Side-chain substitutions in a minibinder against the antitoxin VapB

The site on VapB, an antitoxin from Alphaproteobacteria, poses a problem of mixed chemistry. A binder has to cover helices rich in leucine, isoleucine and alanine while accommodating an extended segment where a phenylalanine sits beside acidic residues. All structures and outcomes here come from computational prediction, so real binding may differ.

The target sequence: MAVTSFEVDQHTAEAISELRGLFGVKTNAAVIRRALALAQVISREAAADHTITVSGRAEPVRIVLNG

The starting 94-residue binder: SAEAFIRLLKMVLILFRRLARDLDRQIPKLEREIAEAAEAGDERRARRLARRLRGFRALKREIERRIRSLDPVFRRLARAAGVEHLIEEYDASS

Here is the predicted structure of the unmutated complex.
């Protein structure tokens, strides 16, 4: 499993901060993981036109904030 | 509520757009750093940077894939729920 990190600008940091509160997670990497997982689940369930099933698949991404 | 969920999808899509822009700015910088390390004969640094570059490219590809699959779902749900103003906000955020 590859771990990738990069710097984010102020606008990206703000978007992460908003979602961090909604997801109830503590780290920027957790925000990214949750967002990617949510997108995958929703896209899969929409293609099936049925129920939404939450399925955890995390690719570690280390985010370095550069304010 | 349906609107709250659709608003969450909008926020996720906006995050993805911004992450992709950040990666687009940083990938060329990393490419230049690799070229500099190679010119200096610093092969260990060049290899480290090359691994990082592969990671950035892979993340960008995954983000773009998620945008392509989630965007039409977001738009369909927003129209079905009668909250098309969220689509307008998303389009304006780009």
């Amino acid at each position: 499993m590859a771990v990738t990190s990069f710097e984010v600008d102020q606008h990206t940091a703000e978007a992460i901060s908003e979602l961090r509160g909604l997801f109830g997670v503590k780290t920027n990497a957790a925000v990214i993981r949750r967002a990617l997982a949510l997108a995958q689940v929703i896209s899969r369930e929409a293609a099936a036109d049925h129920t939404i099933t939450v399925s955890g698949r995390a690719e570690p991404v280390r985010i370095v904030l550069n304010g | 509520s349906a609107e709250a969920f659709i608003r969450l999808l909008k926020m996720v899509l906006i995050l993805f757009r911004r992450l992709a822009r950040d990666l687009d700015r940083q990938i060329p910088k990393l490419e230049r750093e690799i070229a500099e390390a190679a010119e200096a004969g610093d092969e260990r640094r060049a290899r480290r940077l090359a691994r990082r570059l592969r990671g950035f490219r892979a993340l960008k590809r995954e983000i773009e894939r998620r945008i392509r699959s989630l965007d039409p779902v977001f738009r369909r749900l927003a129209r079905a729920a009668g909250v098309e103003h969220l689509i307008e906000e998303y389009d304006a955020s780009s």

Residues belong to the binder unless marked as the target's. Each candidate is made from, and compared with, the template, meaning the best design so far. Its substitutions are carried forward only if it becomes the new template.

Consider F5E+R66D, which is predicted to leave binding about the same. In helix 1, F5 lies against target I42 and I52, whereas glutamate meets target V54 and V61. In helix 2, D66 keeps target A39 but loses Q40. Gains may offset losses, and the template stays.

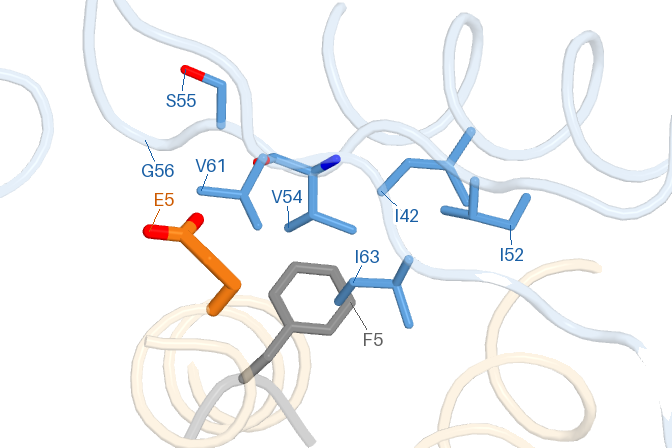
F5E near target I42, I52, V54 and V61, with the old side chain gray, the new one orange and target residues blue. The close-ups each come from a single predicted structure, whose polar contacts are dashed; some don't hold up in repeat predictions, and the text doesn't count them.

In the L15Y+S69D variant, the binder's predicted hold is far weaker. In the template, L15 in helix 1 nestles among target A15, I16 and L19, and S69 in helix 2 hydrogen-bonds to target S43. The variant cannot be placed reliably, so crowding by tyrosine and an ill-placed charge are only possibilities.

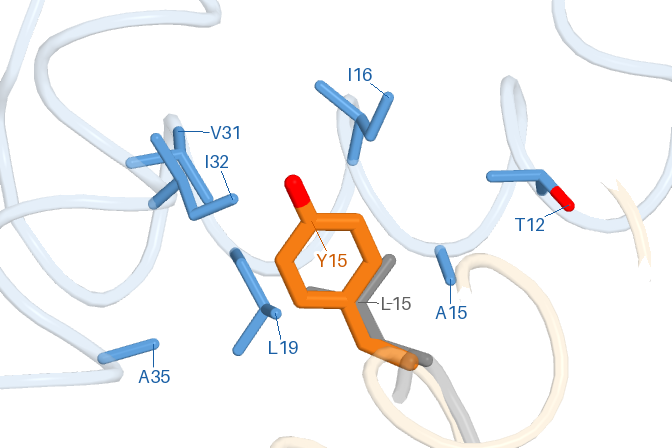
L15Y among target A15, I16 and L19.

Against the target, the D22Y+F56A form is expected to perform far worse than the template. In helix 1, Y22 trades hydrogen bonds with target T12 and the D9 backbone for one with the target E7 backbone. In helix 2, A56 gives up target T4, S5 and F6. Binder L23 and Q26 also lose target F6, suggesting that this ring is left poorly covered.

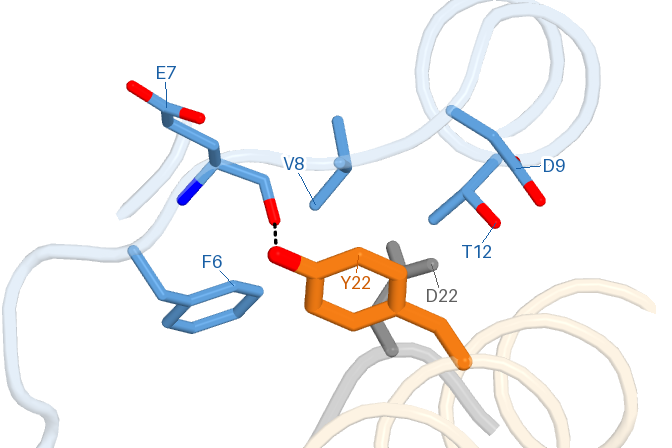
D22Y beside target F6, E7, V8, D9 and T12.

With F16H+R76M, predicted binding goes down sharply, and no dependable complex emerges. F16 in helix 1 normally covers target A35, L36 and A39, while R76 in helix 2 has no steady partner. Putting polar histidine on that nonpolar patch is the likelier cause, though it is not isolated.

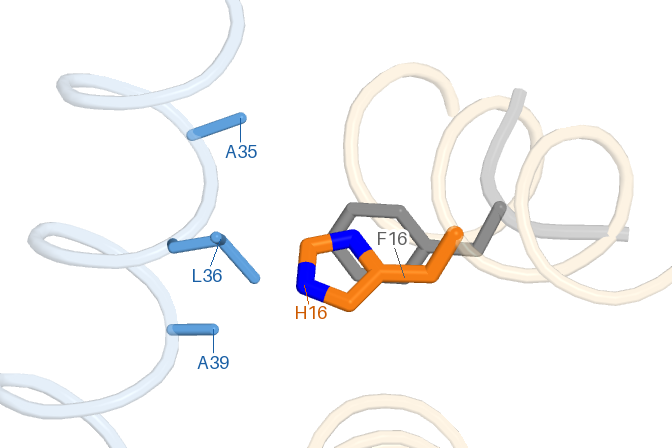
F16H facing target A35, L36 and A39.

Consider G55A+R66E, which is predicted to worsen binding. Both lie in helix 2. A55 loses glycine's faint contact with target T4, E66 retains target A39 and Q40, and binder Q26 leaves target F6. These small shifts do not clearly explain the decline.

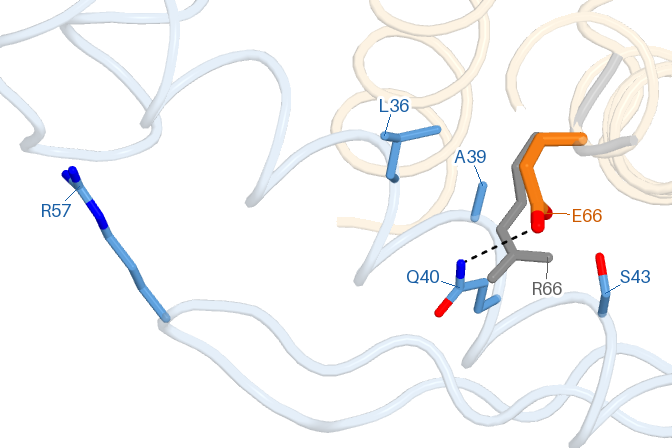
R66E near target L36, A39 and Q40.

In the A2P+S69G variant, the modelled hold is stronger, and this candidate becomes the template. P2, at the start of helix 1, grazes target V61 and I63, where alanine has no lasting contact. G69 gives up serine's hydrogen bond and only brushes target S43. Proline may steady the helix start, or glycine may allow a closer approach, but neither can be credited alone.

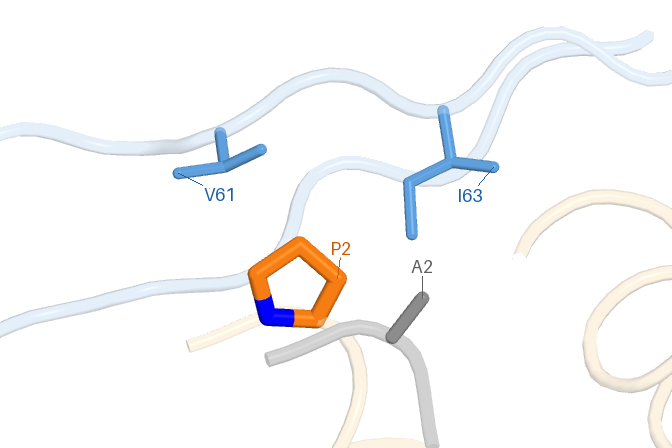
A2P beside target V61 and I63.

Against the target, the L8D+V12N form is predicted to perform far worse than the template, with no reliable placement. In the template's helix 1, L8 rests on target F23 and L38, and V12 on target L19 and A35. Burying a carboxylate and an amide there would probably strip them of water without supplying polar partners.

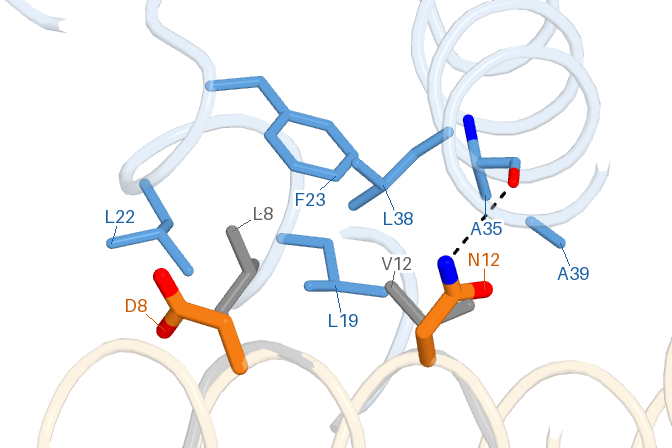
L8D and V12N with target L19, F23, A35 and L38.

With F16Y+R18S, computed binding falls steeply, and the binder's position becomes uncertain. Tyrosine adds a hydroxyl where F16 meets target A35, L36 and A39. Serine removes a long helix 1 side chain that lies along target H11 and T12 and hydrogen-bonds to the former's backbone. Either change could be costly.

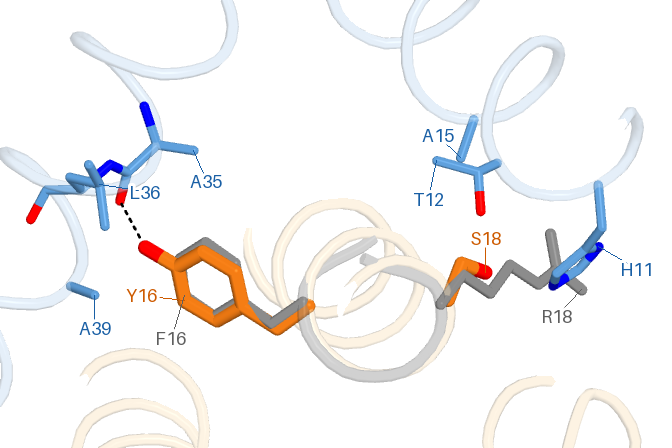
F16Y and R18S with target H11, T12, A35, L36 and A39.

Consider E64R+Y90F, which is expected to leave binding essentially alone. Neither position, in helices 2 and 3 respectively, engages the target before or after, which may explain the tolerance. Binder L59 gains a contact with target V3, but the template is unchanged.

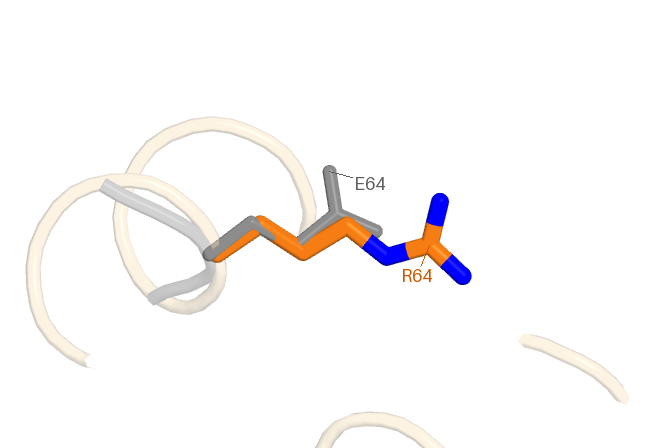
E64R, with no target residue close enough to draw.

In the S1T+L23P variant, the predicted hold is much weaker. The terminal residue loses only a glancing contact with target V54. P23 loses target F6, as does binder Q26, and D22 no longer bonds to the target D9 backbone. Proline lacks a backbone hydrogen-bond donor and plausibly distorts this part of helix 1.

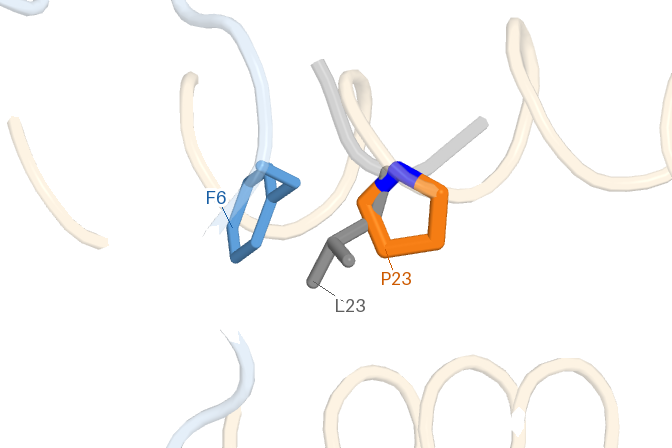
L23P next to target F6.

Against the target, the F5I+V12F form is computed to fare far worse than the template, and its arrangement is unresolved. In the template, F5 reaches target I42, I52 and V54, while V12 fits against target L19 and A35. A ring may overfill the valine's space, although isoleucine at position 5 could also contribute.

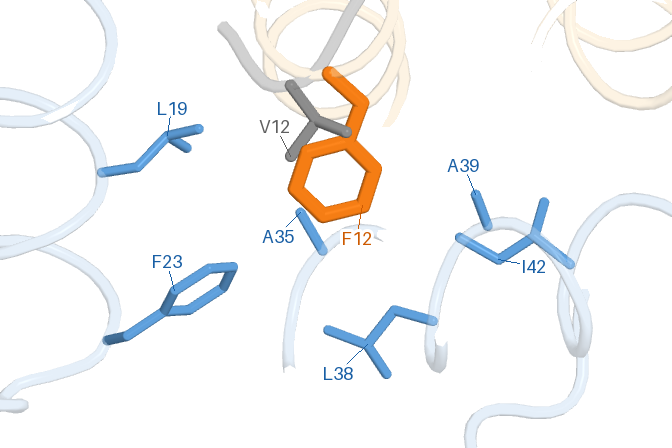
V12F among target L19, F23, A35 and L38.

With L19G+G69A, predicted binding drops greatly, leaving no trustworthy model of the complex. Binder L19 ordinarily bridges target F6, T12 and I32, so glycine removes that packing and may loosen helix 1. The effect of the methyl added at position 69, near target S43, cannot be separated.

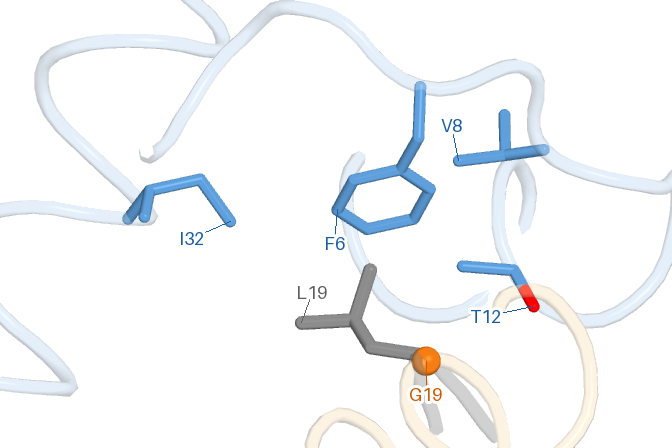
L19G with target F6, V8, T12 and I32.

Consider R18A+I63E, which is predicted to worsen binding severely. Alanine cannot match arginine's reach along target H11 and T12, and glutamate puts a charge in helix 2 where I63 skims target L36. Lost packing and a partly buried charge are both plausible, but the variant's geometry is too uncertain to tell.

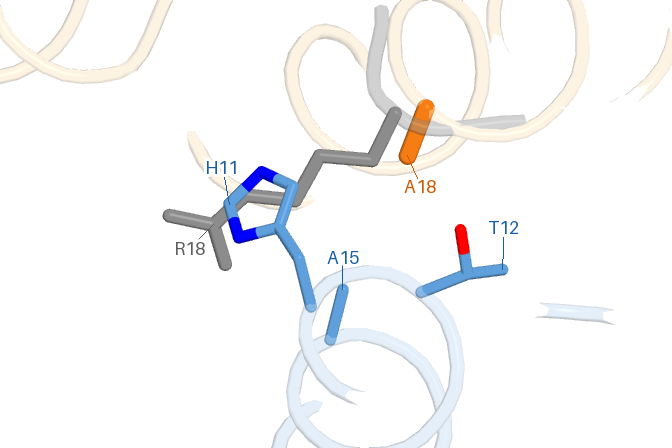
R18A near target H11, T12 and A15.

In the L15Y+L70Q variant, the expected hold is far weaker, and no binding mode is well supported. L15 normally sits against target A15, I16 and L19, and L70 in helix 2 against target A39 and I42. A second large loss involving Y15 suggests limited room there, though polar glutamine may also suit its patch poorly.

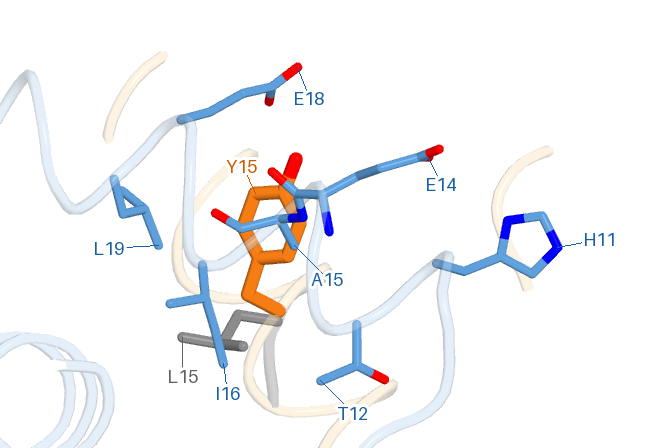
L15Y, laid onto the earlier design's pose, near target A15, I16, E18 and L19.

Against the target, the F5Y+R76H form is predicted to perform worse than the template. Y5 keeps target V54 but loses I42 and I52, and H76 loses the contact that arginine makes with target L65 in this template. Thinner nonpolar packing at either position could account for the decline.

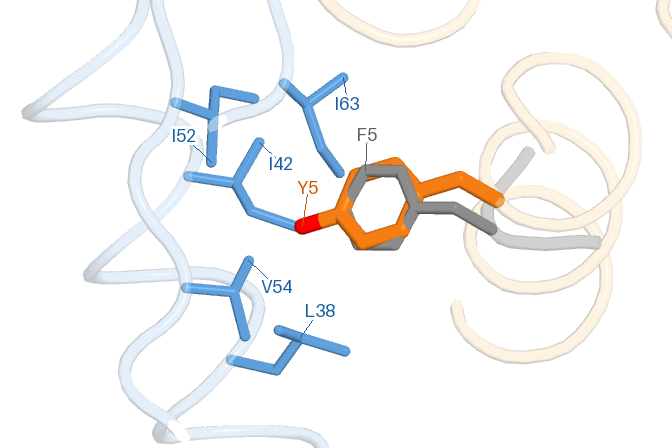
F5Y beside target I42, I52 and V54.

With R18Y+F56N, predicted binding goes up, and this candidate becomes the template. Y18 stays against target H11 and T12 without arginine's hydrogen bond, while N56 keeps target T4 but releases S5 and F6. Target E7 loses a backbone hydrogen bond from binder Q26 and gains a salt bridge with binder K29. Ring packing and the new ion pair may outweigh the losses, though the contacts do not settle this.

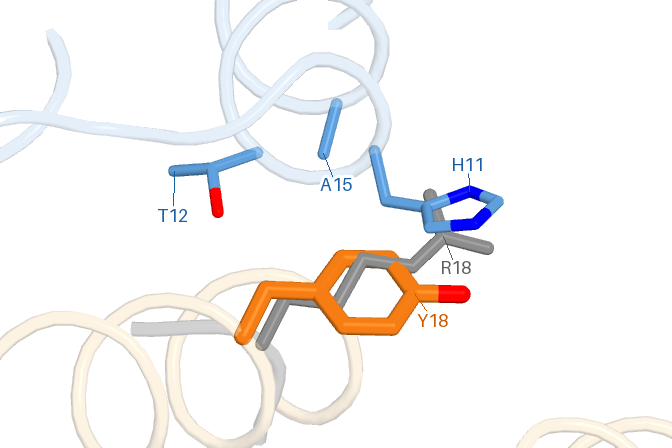
R18Y alongside target H11, T12 and A15.

Consider R52L+L59M, which is expected to leave binding much as it is. In helix 2, position 52 goes from grazing target T4 and S5 to a backbone hydrogen bond with target T4, to which binder N56 now also bonds. Position 59 shifts from target F6 to M1, and the salt bridge from binder K29 disappears. The changes appear to cancel, and the template stands.

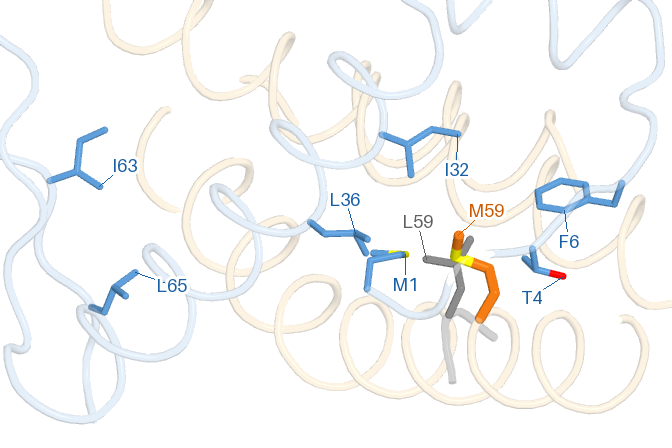
L59M near target M1, T4 and F6.

The best design overall carries A2P+R18Y+F56N+S69G. Its interface is modelled with confidence, and it is predicted to bind far better than the start.

Its sequence: SPEAFIRLLKMVLILFRYLARDLDRQIPKLEREIAEAAEAGDERRARRLARRLRGNRALKREIERRIRGLDPVFRRLARAAGVEHLIEEYDASS

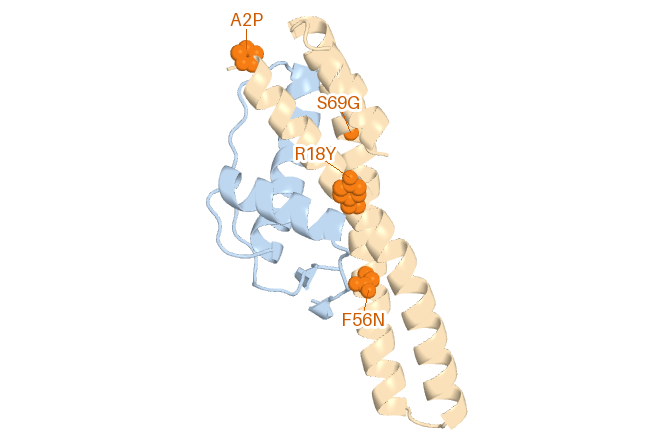
The whole final complex, with the target pale blue, the binder pale orange and side chains that differ from the start as orange spheres.

Although paired substitutions make single-position conclusions tentative, the predictions favor a closely fitted hydrophobic face on helix 1. Binder L8, V12, L15 and F16 cover the target's helices, assisted by L70 in helix 2, while binder L19 and L23 meet target F6. At the polar edge, the favored design has D22 hydrogen-bonding to target T12 and the D9 backbone, and basic R25 and K29 pairing with target D9 and E7.

The predictions also favor a large side chain at position 18, with tyrosine there alongside asparagine at 56, and proline at 2 alongside glycine at 69. Positions 64 and 90, away from the target, tolerate the changes tried. What they argue against is polarity, charge, extra bulk or a cavity in the central hydrophobic face, and proline in the middle of helix 1.